# Designing a minibinder against an Arm DNA-binding domain protein

The target is an Arm DNA-binding domain-containing protein from Aliarcobacter butzleri, with the sequence: MASINILKDIQIKQAKPKDKNYSFNDGGGLRLKVTPGGNKIWEFYYTFNGKRRETTFKSYPIVTLENARIKRDEFLDLLAKGIDPISKNKEIKQEQLIDAQGMFLNVANE

The starting design is an 89-residue minibinder: SKVIRELKKLVKKPNKSLREVIEELGKELSKDPELIGKATFLGMALDDFPGESDEKIIDAYEEYFRRYLKKYRKEREEIVRILREVFLQ

Predicted complex (target, then binder):
């Protein structure tokens, strides 16, 4: 019995909206939520440092099953290294802002 | 290894479920920055398969460790062996 990469593309294509949200599990924290409005949204769930975390990878079919799995595997590789993927994105944005401020200071001193 | 030592302590206690053992192990390992990655993967199979048998959860756990914690082969094999011995006999 497969514990990861469980979904098949045909299941996603044939999934119809219901009265409430429901989800398909692909394993490794990756799920596809189907809303009553017919939206199909990739979600990633994990626990980091004792806290439950979740994020979205945008919607099917703009993000395909293959690409959602690639993104999941990138996040799982970071988690295996002890790096919280959500916190890493915030750090990258903050570092980019700090680098831009430093660039202005260096240019002004030239 | 510290993971195996803590696991062995936890499985010696009577009347603990697989979920309780894994949750308690994850909390203990999260105290050590070098073990946070391993602690993260401990709970993932429980979250993915919340109503499934212990066998399904341990199988998922083995697959997740094999895929994402490749360089700890002997350690992960011993963890799985202990869990199967304790919970699947």

The site spans the target's N-terminal segment, a loop containing Gly28 and Gly29, the adjoining strands, and a helix bearing Asp73, Leu76, Leu79 and Ala80. The binder meets it mainly through helices 3 and 4.

All structures and binding changes here come from computation, with nothing measured in the lab. Each step makes substitutions in the best binder so far, called the parent, and is compared with it.

## The glycine loop and the target helix

For Asp48Ala with Tyr64Phe, the computed result is much weaker binding. In the parent, Asp48 hydrogen-bonds to the backbone of target Gly28 and Gly29, and Tyr64 to that of target Ser3 and Gly28. The variant has no reliable placement. Losing both the carboxylate and the hydroxyl plausibly leaves this backbone without partners, though the two effects cannot be separated.

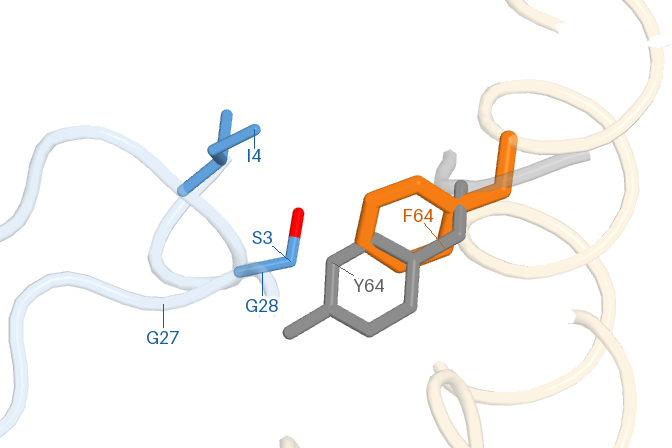
Tyr64Phe near target Ser3, Ile4, Gly27 and Gly28, with the old side chain gray, the new one orange and target residues blue. Only one of the repeated predictions is pictured each time, with dashes for its possible hydrogen bonds; some don't hold up in repeat predictions, and the text doesn't count them.

If you make Phe41Glu and Leu69Phe, predicted binding falls sharply. The parent's Phe41, on helix 3, covers target Leu76, Leu79 and Ala80, while Leu69, in a loop, also rests on target Ala80. The variant's binding mode is uncertain. A charge on this nonpolar patch is a likely liability, but the larger residue at 69 may contribute.

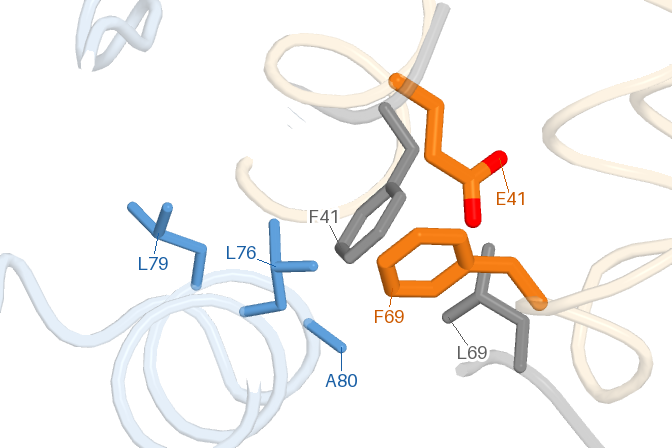
Phe41Glu and Leu69Phe with target Leu76, Leu79 and Ala80.

The variant carrying Gly37Phe and Leu69Ile is predicted to bind about as well as its parent. Phe37 lies against target Ala80, which the glycine only grazes, while Ile69 gives up most of the leucine's contact there. Binder Met44 also reaches target Tyr46. Gains and losses may cancel, and the starting design remains the parent.

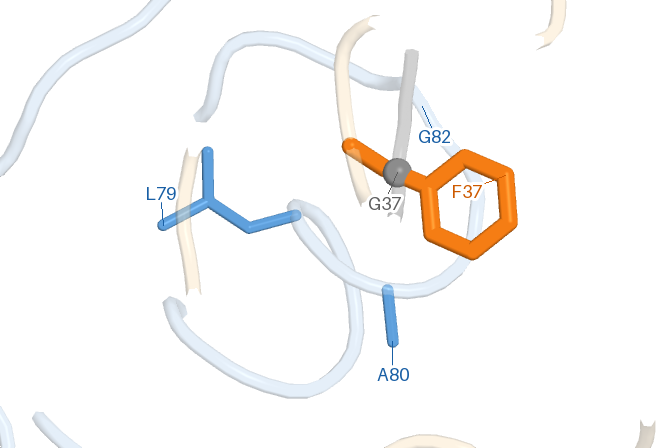
Gly37Phe beside target Leu79, Ala80 and Gly82.

Predicted affinity after Ser30Val and Tyr68His is reduced. The parent's Ser30, on helix 2, only brushes target Asn49 and Gly50, whereas Tyr68, on helix 4, sits against target Ile4, Asp73 and Leu76 and hydrogen-bonds to Asp73. The variant cannot be placed with confidence. Histidine may be too short to do the tyrosine's job, though valine's share is unknown.

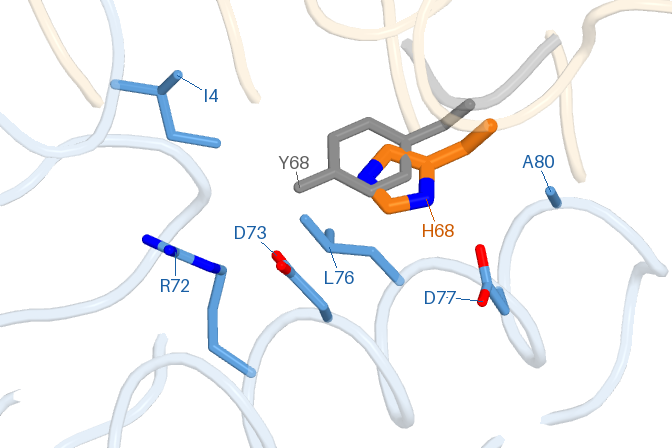
Tyr68His among target Ile4, Asp73, Leu76 and their neighbors.

## The edges of the site

The pair Ser30Glu and Gly37Ala is classed as strongly affinity-enhancing in the prediction. The longer Glu30 lies along target Asn49 and hydrogen-bonds to the backbone of Gly50. Ala37 sets a methyl group against target Ala80, and binder Met44 gains contact with target Tyr46. Alanine also favors helices more than glycine does, which may steady helix 3. Either substitution could be responsible, and both go into the new parent.

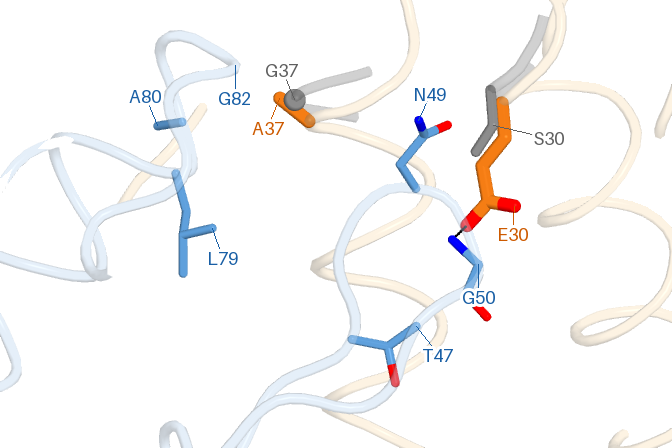
Ser30Glu and Gly37Ala with target Asn49, Gly50, Leu79 and Ala80.

Computed binding for Ala37Gly with Lys56Glu is far weaker. Position 37 returns to glancing contact with the target helix, and binder Met44 leaves target Tyr46. On helix 4, Glu56 touches target Met1 but lacks the lysine's hydrogen bond to the backbone of Ala2. The result fits a useful methyl at 37, although the charge reversal could also explain it.

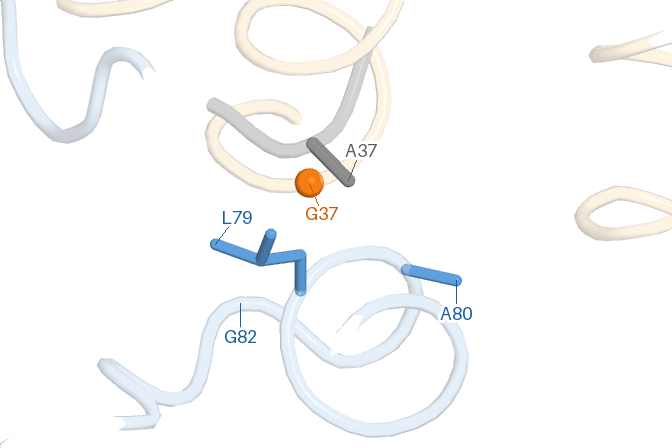
Ala37Gly beside target Leu79, Ala80 and Gly82.

Make Phe49Asn, and predicted binding stays about level. The phenylalanine, in the loop after helix 3, rests on target Ser3 and Ile6, while asparagine finds no lasting partner. Binder Lys56 loses its hydrogen bond and Tyr64 its contact with target Ile4. These contacts appear dispensable here, but with no gain the parent keeps Phe49.

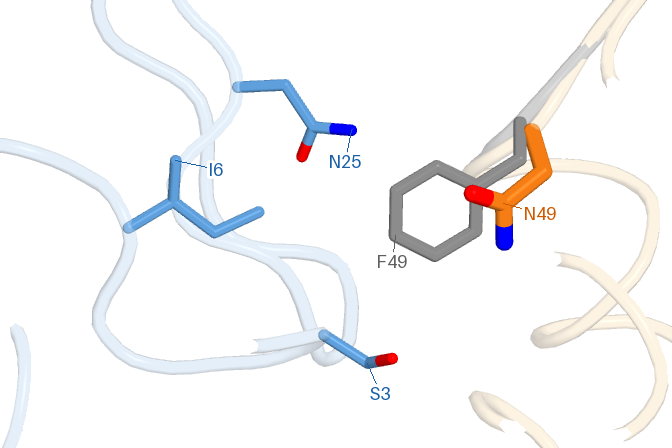
Phe49Asn near target Ser3, Ile6 and Asn25.

## The center of the interface

As a variant of the parent, Tyr68Asp is expected to be a much weaker binder. Tyrosine covers target Ile4 and Leu76 and hydrogen-bonds to Asp73. Aspartate does none of this and brings a negative charge close to target Asp77. A new salt bridge between binder Asp48 and target Arg31 does not compensate. Lost packing and charge repulsion probably both matter.

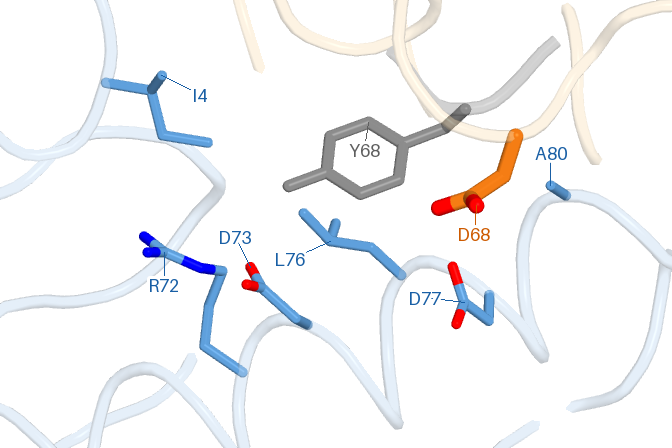
Tyr68Asp with target Ile4, Asp73, Leu76 and Asp77.

Modelled affinity after Tyr64Val is greatly reduced. The tyrosine on helix 4 lies against target Ile4 and Gly28 and hydrogen-bonds to the backbone of Ser3 and Gly28. Valine makes no persistent contact with the target. This single substitution suggests that the position needs a long side chain, probably with a polar tip, to span the target's N-terminal segment and glycine loop.

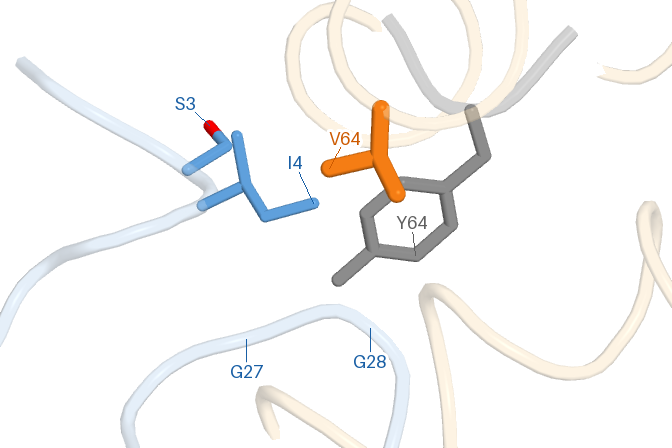
Tyr64Val facing target Ser3, Ile4, Gly27 and Gly28.

Met44Arg with Arg67Asn is predicted to be strongly affinity-reducing. The parent's Met44 nestles among target Gly28, Tyr46 and Leu76, and its Arg67 leans on target Ile4. No dependable complex emerges for the variant. Burying arginine's charge in a largely nonpolar hollow is a plausible cause, with the shortened side chain at 67 possibly adding to it.

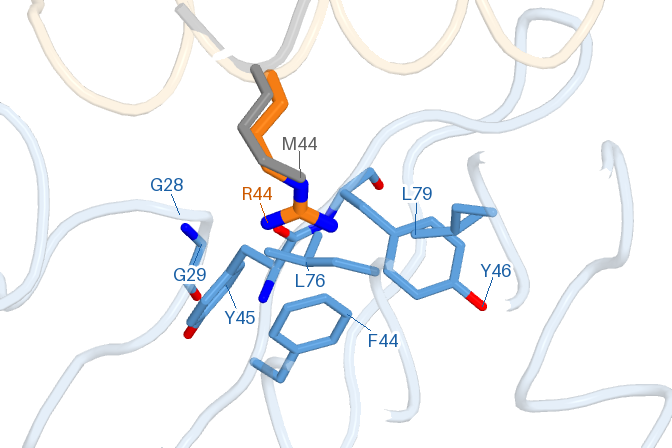
Met44Arg, laid onto the parent's pose, near target Gly28, Tyr46, Leu76 and Leu79.

For Asp48Thr, the calculation gives weaker binding. Threonine keeps the hydrogen bond from its own backbone to target Asn25, but loses the aspartate's contact with target Gly27 and its hydrogen bonds to the backbone of Gly28 and Gly29. Binder Met44 also slips off target Tyr46. A carboxylate is well suited to a loop's backbone NH groups, and a short hydroxyl side chain seems a poor replacement.

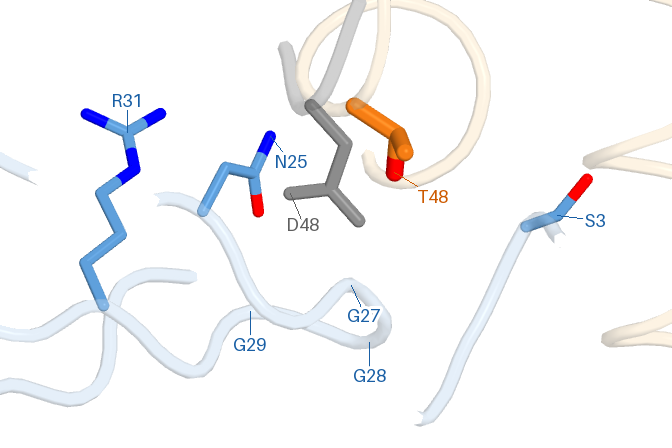
Asp48Thr with target Asn25, Gly27, Gly28 and Gly29.

## Binder helix 2 and its partners in helices 3 and 4

If you make Glu23Arg, predicted binding goes up. Neither side chain at this helix 2 position has a steady contact with the target, so the contacts do not explain the gain. An effect on the binder's own fold or overall charge is possible. Arg23 is carried forward in the new parent.

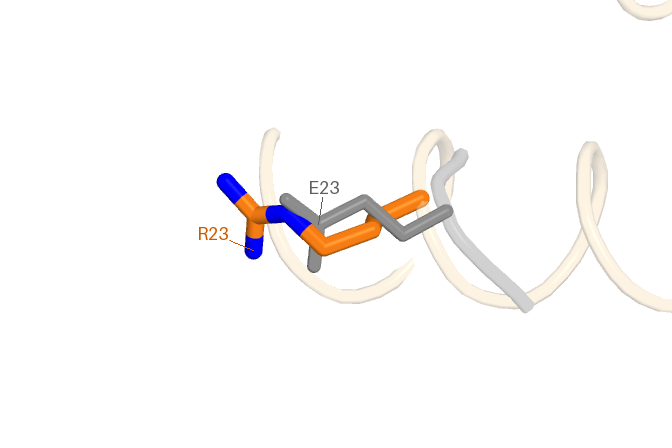
Glu23Arg, with no target residue close enough to be drawn.

With Asp48Arg and Glu63Pro, the design is predicted to be a far weaker binder than its parent. Asp48 normally holds the target's glycine loop, and Glu63 rests on target Ile4. The variant's position on the target is unresolved. Arginine cannot accept hydrogen bonds as the carboxylate does, and proline may distort helix 4 just before binder Tyr64. Either could be enough.

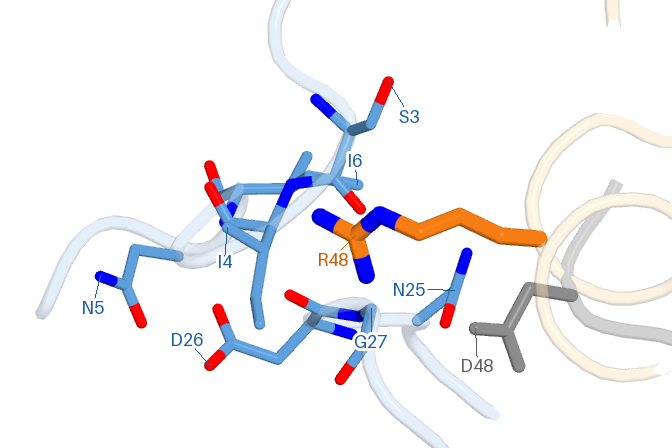
Asp48Arg, laid onto the parent's pose, near target Ser3, Ile6, Asn25 and Gly27.

Affinity after Glu30Ser and Arg67Lys is predicted to be lower. Serine gives up the contact with target Asn49 and the hydrogen bond to Gly50, while lysine only skims target Ile4, where arginine sits firmly. Binder Glu63 gains a hydrogen bond to target Ser3. The loss is consistent with Glu30 being useful, but does not isolate it.

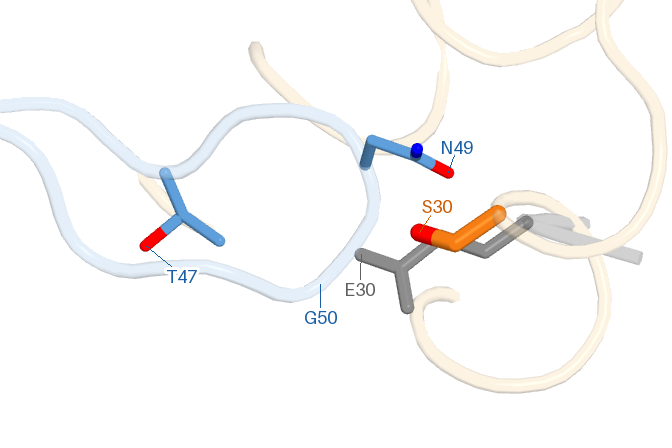
Glu30Ser beside target Thr47, Asn49 and Gly50.

## Along helix 3, from the strands to the target helix

The prediction classes Met44Lys with Asp59Glu as strongly affinity-reducing. The binder shifts on the target. Lys44 abandons methionine's place among target Gly28, Gly29, Tyr46 and Leu76 and only grazes distant Leu97, while Glu59 loses the aspartate's faint contact with target Ser3. Helix 3 also loses its links to target Arg31, Thr47 and Asn49. As with arginine, a positive charge at 44 is the likely problem.

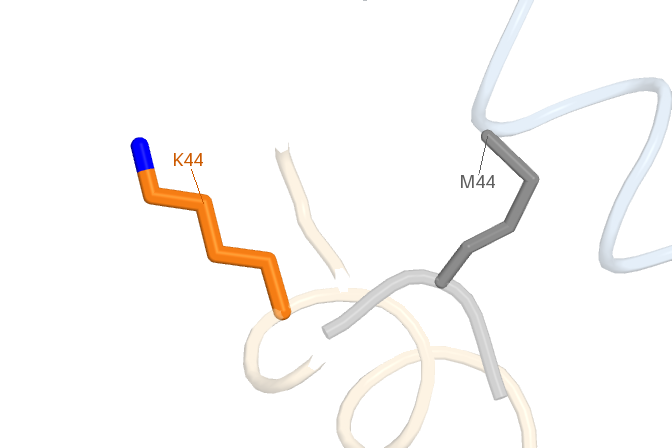
Met44Lys, with the parent laid onto the variant's pose and no target residue close enough to be drawn.

Computed binding for Gly43Glu with Asp59Glu is tighter. Glu43 reaches from helix 3 to target Thr47, where glycine has no steady contact, and binder Phe41 gains contact with target Leu79. Glu59, on helix 4, only brushes target Met1 and Ser3. Glutamate favors helices more than either residue it replaces, so both may help, and both enter the new parent. Glu59 is evidently tolerated, which points further to Lys44 in the preceding step.

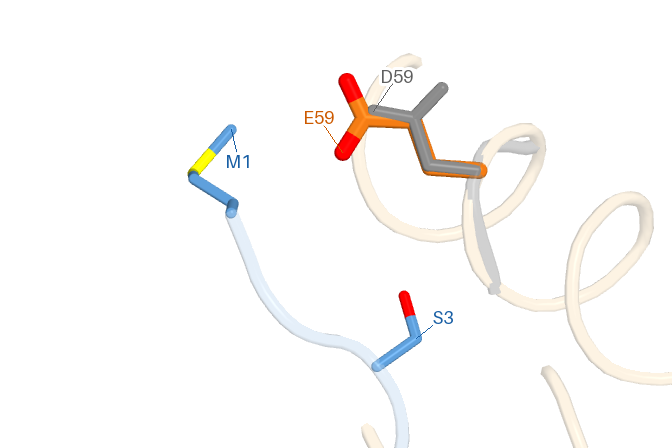
Asp59Glu near target Met1 and Ser3.

Making Phe41Asn and Ala60Gly sends predicted binding steeply down. The variant lacks a trustworthy placement. Asparagine is small and polar, and probably cannot replace the ring that covers target Leu76, Leu79 and Ala80. Ala60 hardly meets target Ser3, but glycine there could loosen helix 4, so the blame may be shared.

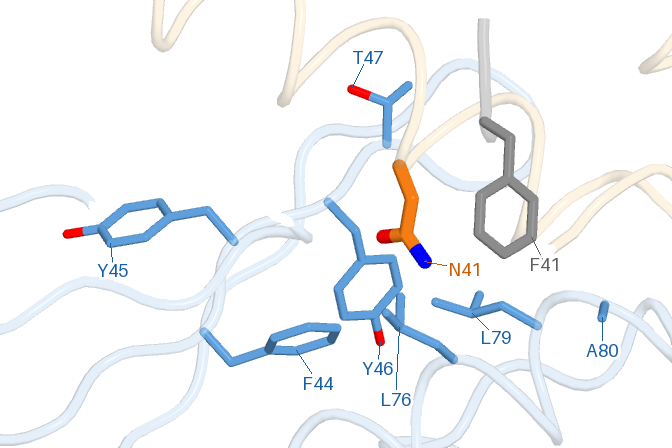
Phe41Asn, laid onto the parent's pose, near target Tyr46, Leu76, Leu79 and Ala80.

The variant with Asp47Glu and Glu63Leu is expected to bind less well than the parent. Glu47 keeps the salt bridge to target Arg52 and the hydrogen bond from its own backbone to target Arg31, and adds a hydrogen bond to target Thr47. Leu63 touches target Ser3 and Ile4 just as glutamate does. These contacts do not explain the decline. Elsewhere, binder Tyr64 no longer rests on target Ser3, and binder Arg67 pairs with target Asp73 but approaches the like-charged Arg72.

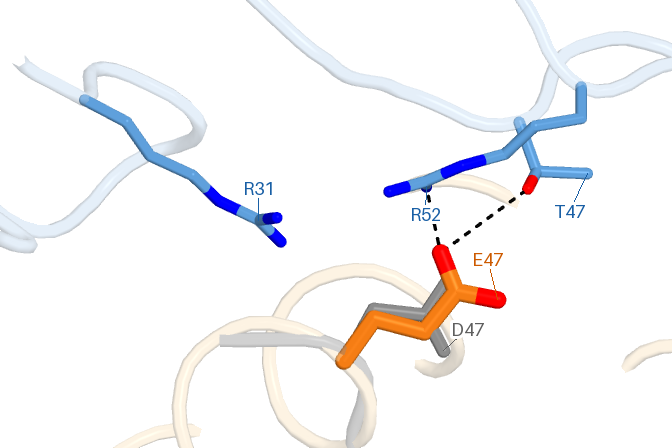
Asp47Glu with target Arg31, Thr47 and Arg52.

Predicted affinity after Ala37Leu and Arg67Lys is much reduced. Leu37 touches target Gly82 as well as Ala80, and Lys67 trades contact with target Ile4 for a salt bridge to Asp73. However, binder Ile36 leaves target Phe48, and binder Thr40 loses target Thr47 and Leu79. Leucine may nudge helix 3 out of place, but size alone is an incomplete explanation, since Phe37 is tolerated in an earlier background. Lys67 appears in both this loss and an earlier one, and may contribute.

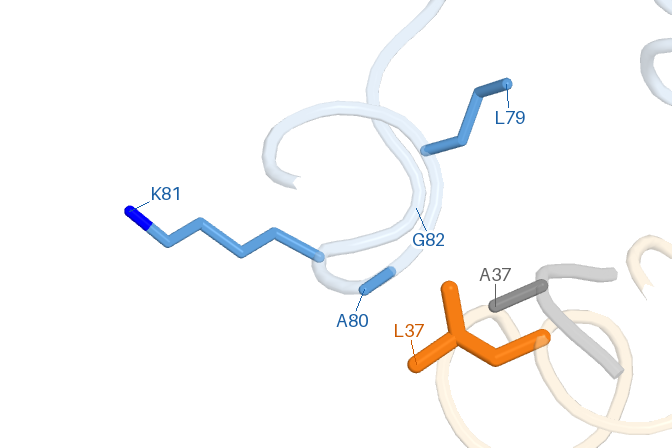
Ala37Leu beside target Leu79, Ala80, Lys81 and Gly82.

## The best design and what the target favors

The best design carries Glu23Arg, Ser30Glu, Gly37Ala, Gly43Glu and Asp59Glu. It has a confidently modelled interface and is predicted to bind far better than the starting design. Its sequence is: SKVIRELKKLVKKPNKSLREVIRELGKELEKDPELIAKATFLEMALDDFPGESDEKIIEAYEEYFRRYLKKYRKEREEIVRILREVFLQ

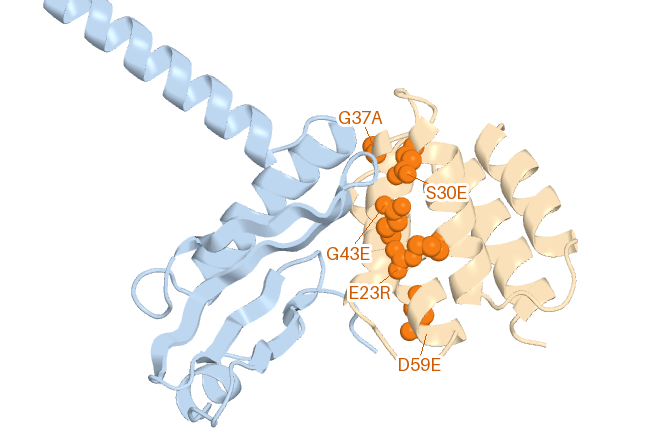
The whole final complex, with the target pale blue, the binder pale orange and side chains that differ from the start as orange spheres.

The predictions favor keeping the binder's central contacts, with the clearest evidence at three positions tested singly. Asp48 supplies a carboxylate to the backbone of target Gly28 and Gly29. Tyr64 supplies a ring and hydroxyl between that loop and the target's N-terminal segment. Tyr68 covers target Ile4 and Leu76 while hydrogen-bonding to Asp73. Paired substitutions also support nonpolar side chains at binder Phe41 and Met44, facing the target surface formed by Tyr46, Leu76, Leu79 and Ala80.

Around this center, the predictions favor glutamates at binder positions 30 and 43 to reach target Asn49, Gly50 and Thr47, and alanine at 37 against target Ala80, though none is tested alone. Binder Asp47, paired with target Arg52, and Arg67, resting on target Ile4, are best retained on present evidence. Arg23 helps without a steady target contact, Glu59 is at least tolerated, and Phe49 appears replaceable.

The predictions disfavor polar or charged residues at binder position 41, positive charge at 44, loss of the carboxylate at 48, shortening either tyrosine, and negative charge at 68 near target Asp77. Proline or glycine within helix 4 is also suspect. An added hydrogen bond or salt bridge does not guarantee better predicted binding, especially when established contacts are lost along with it.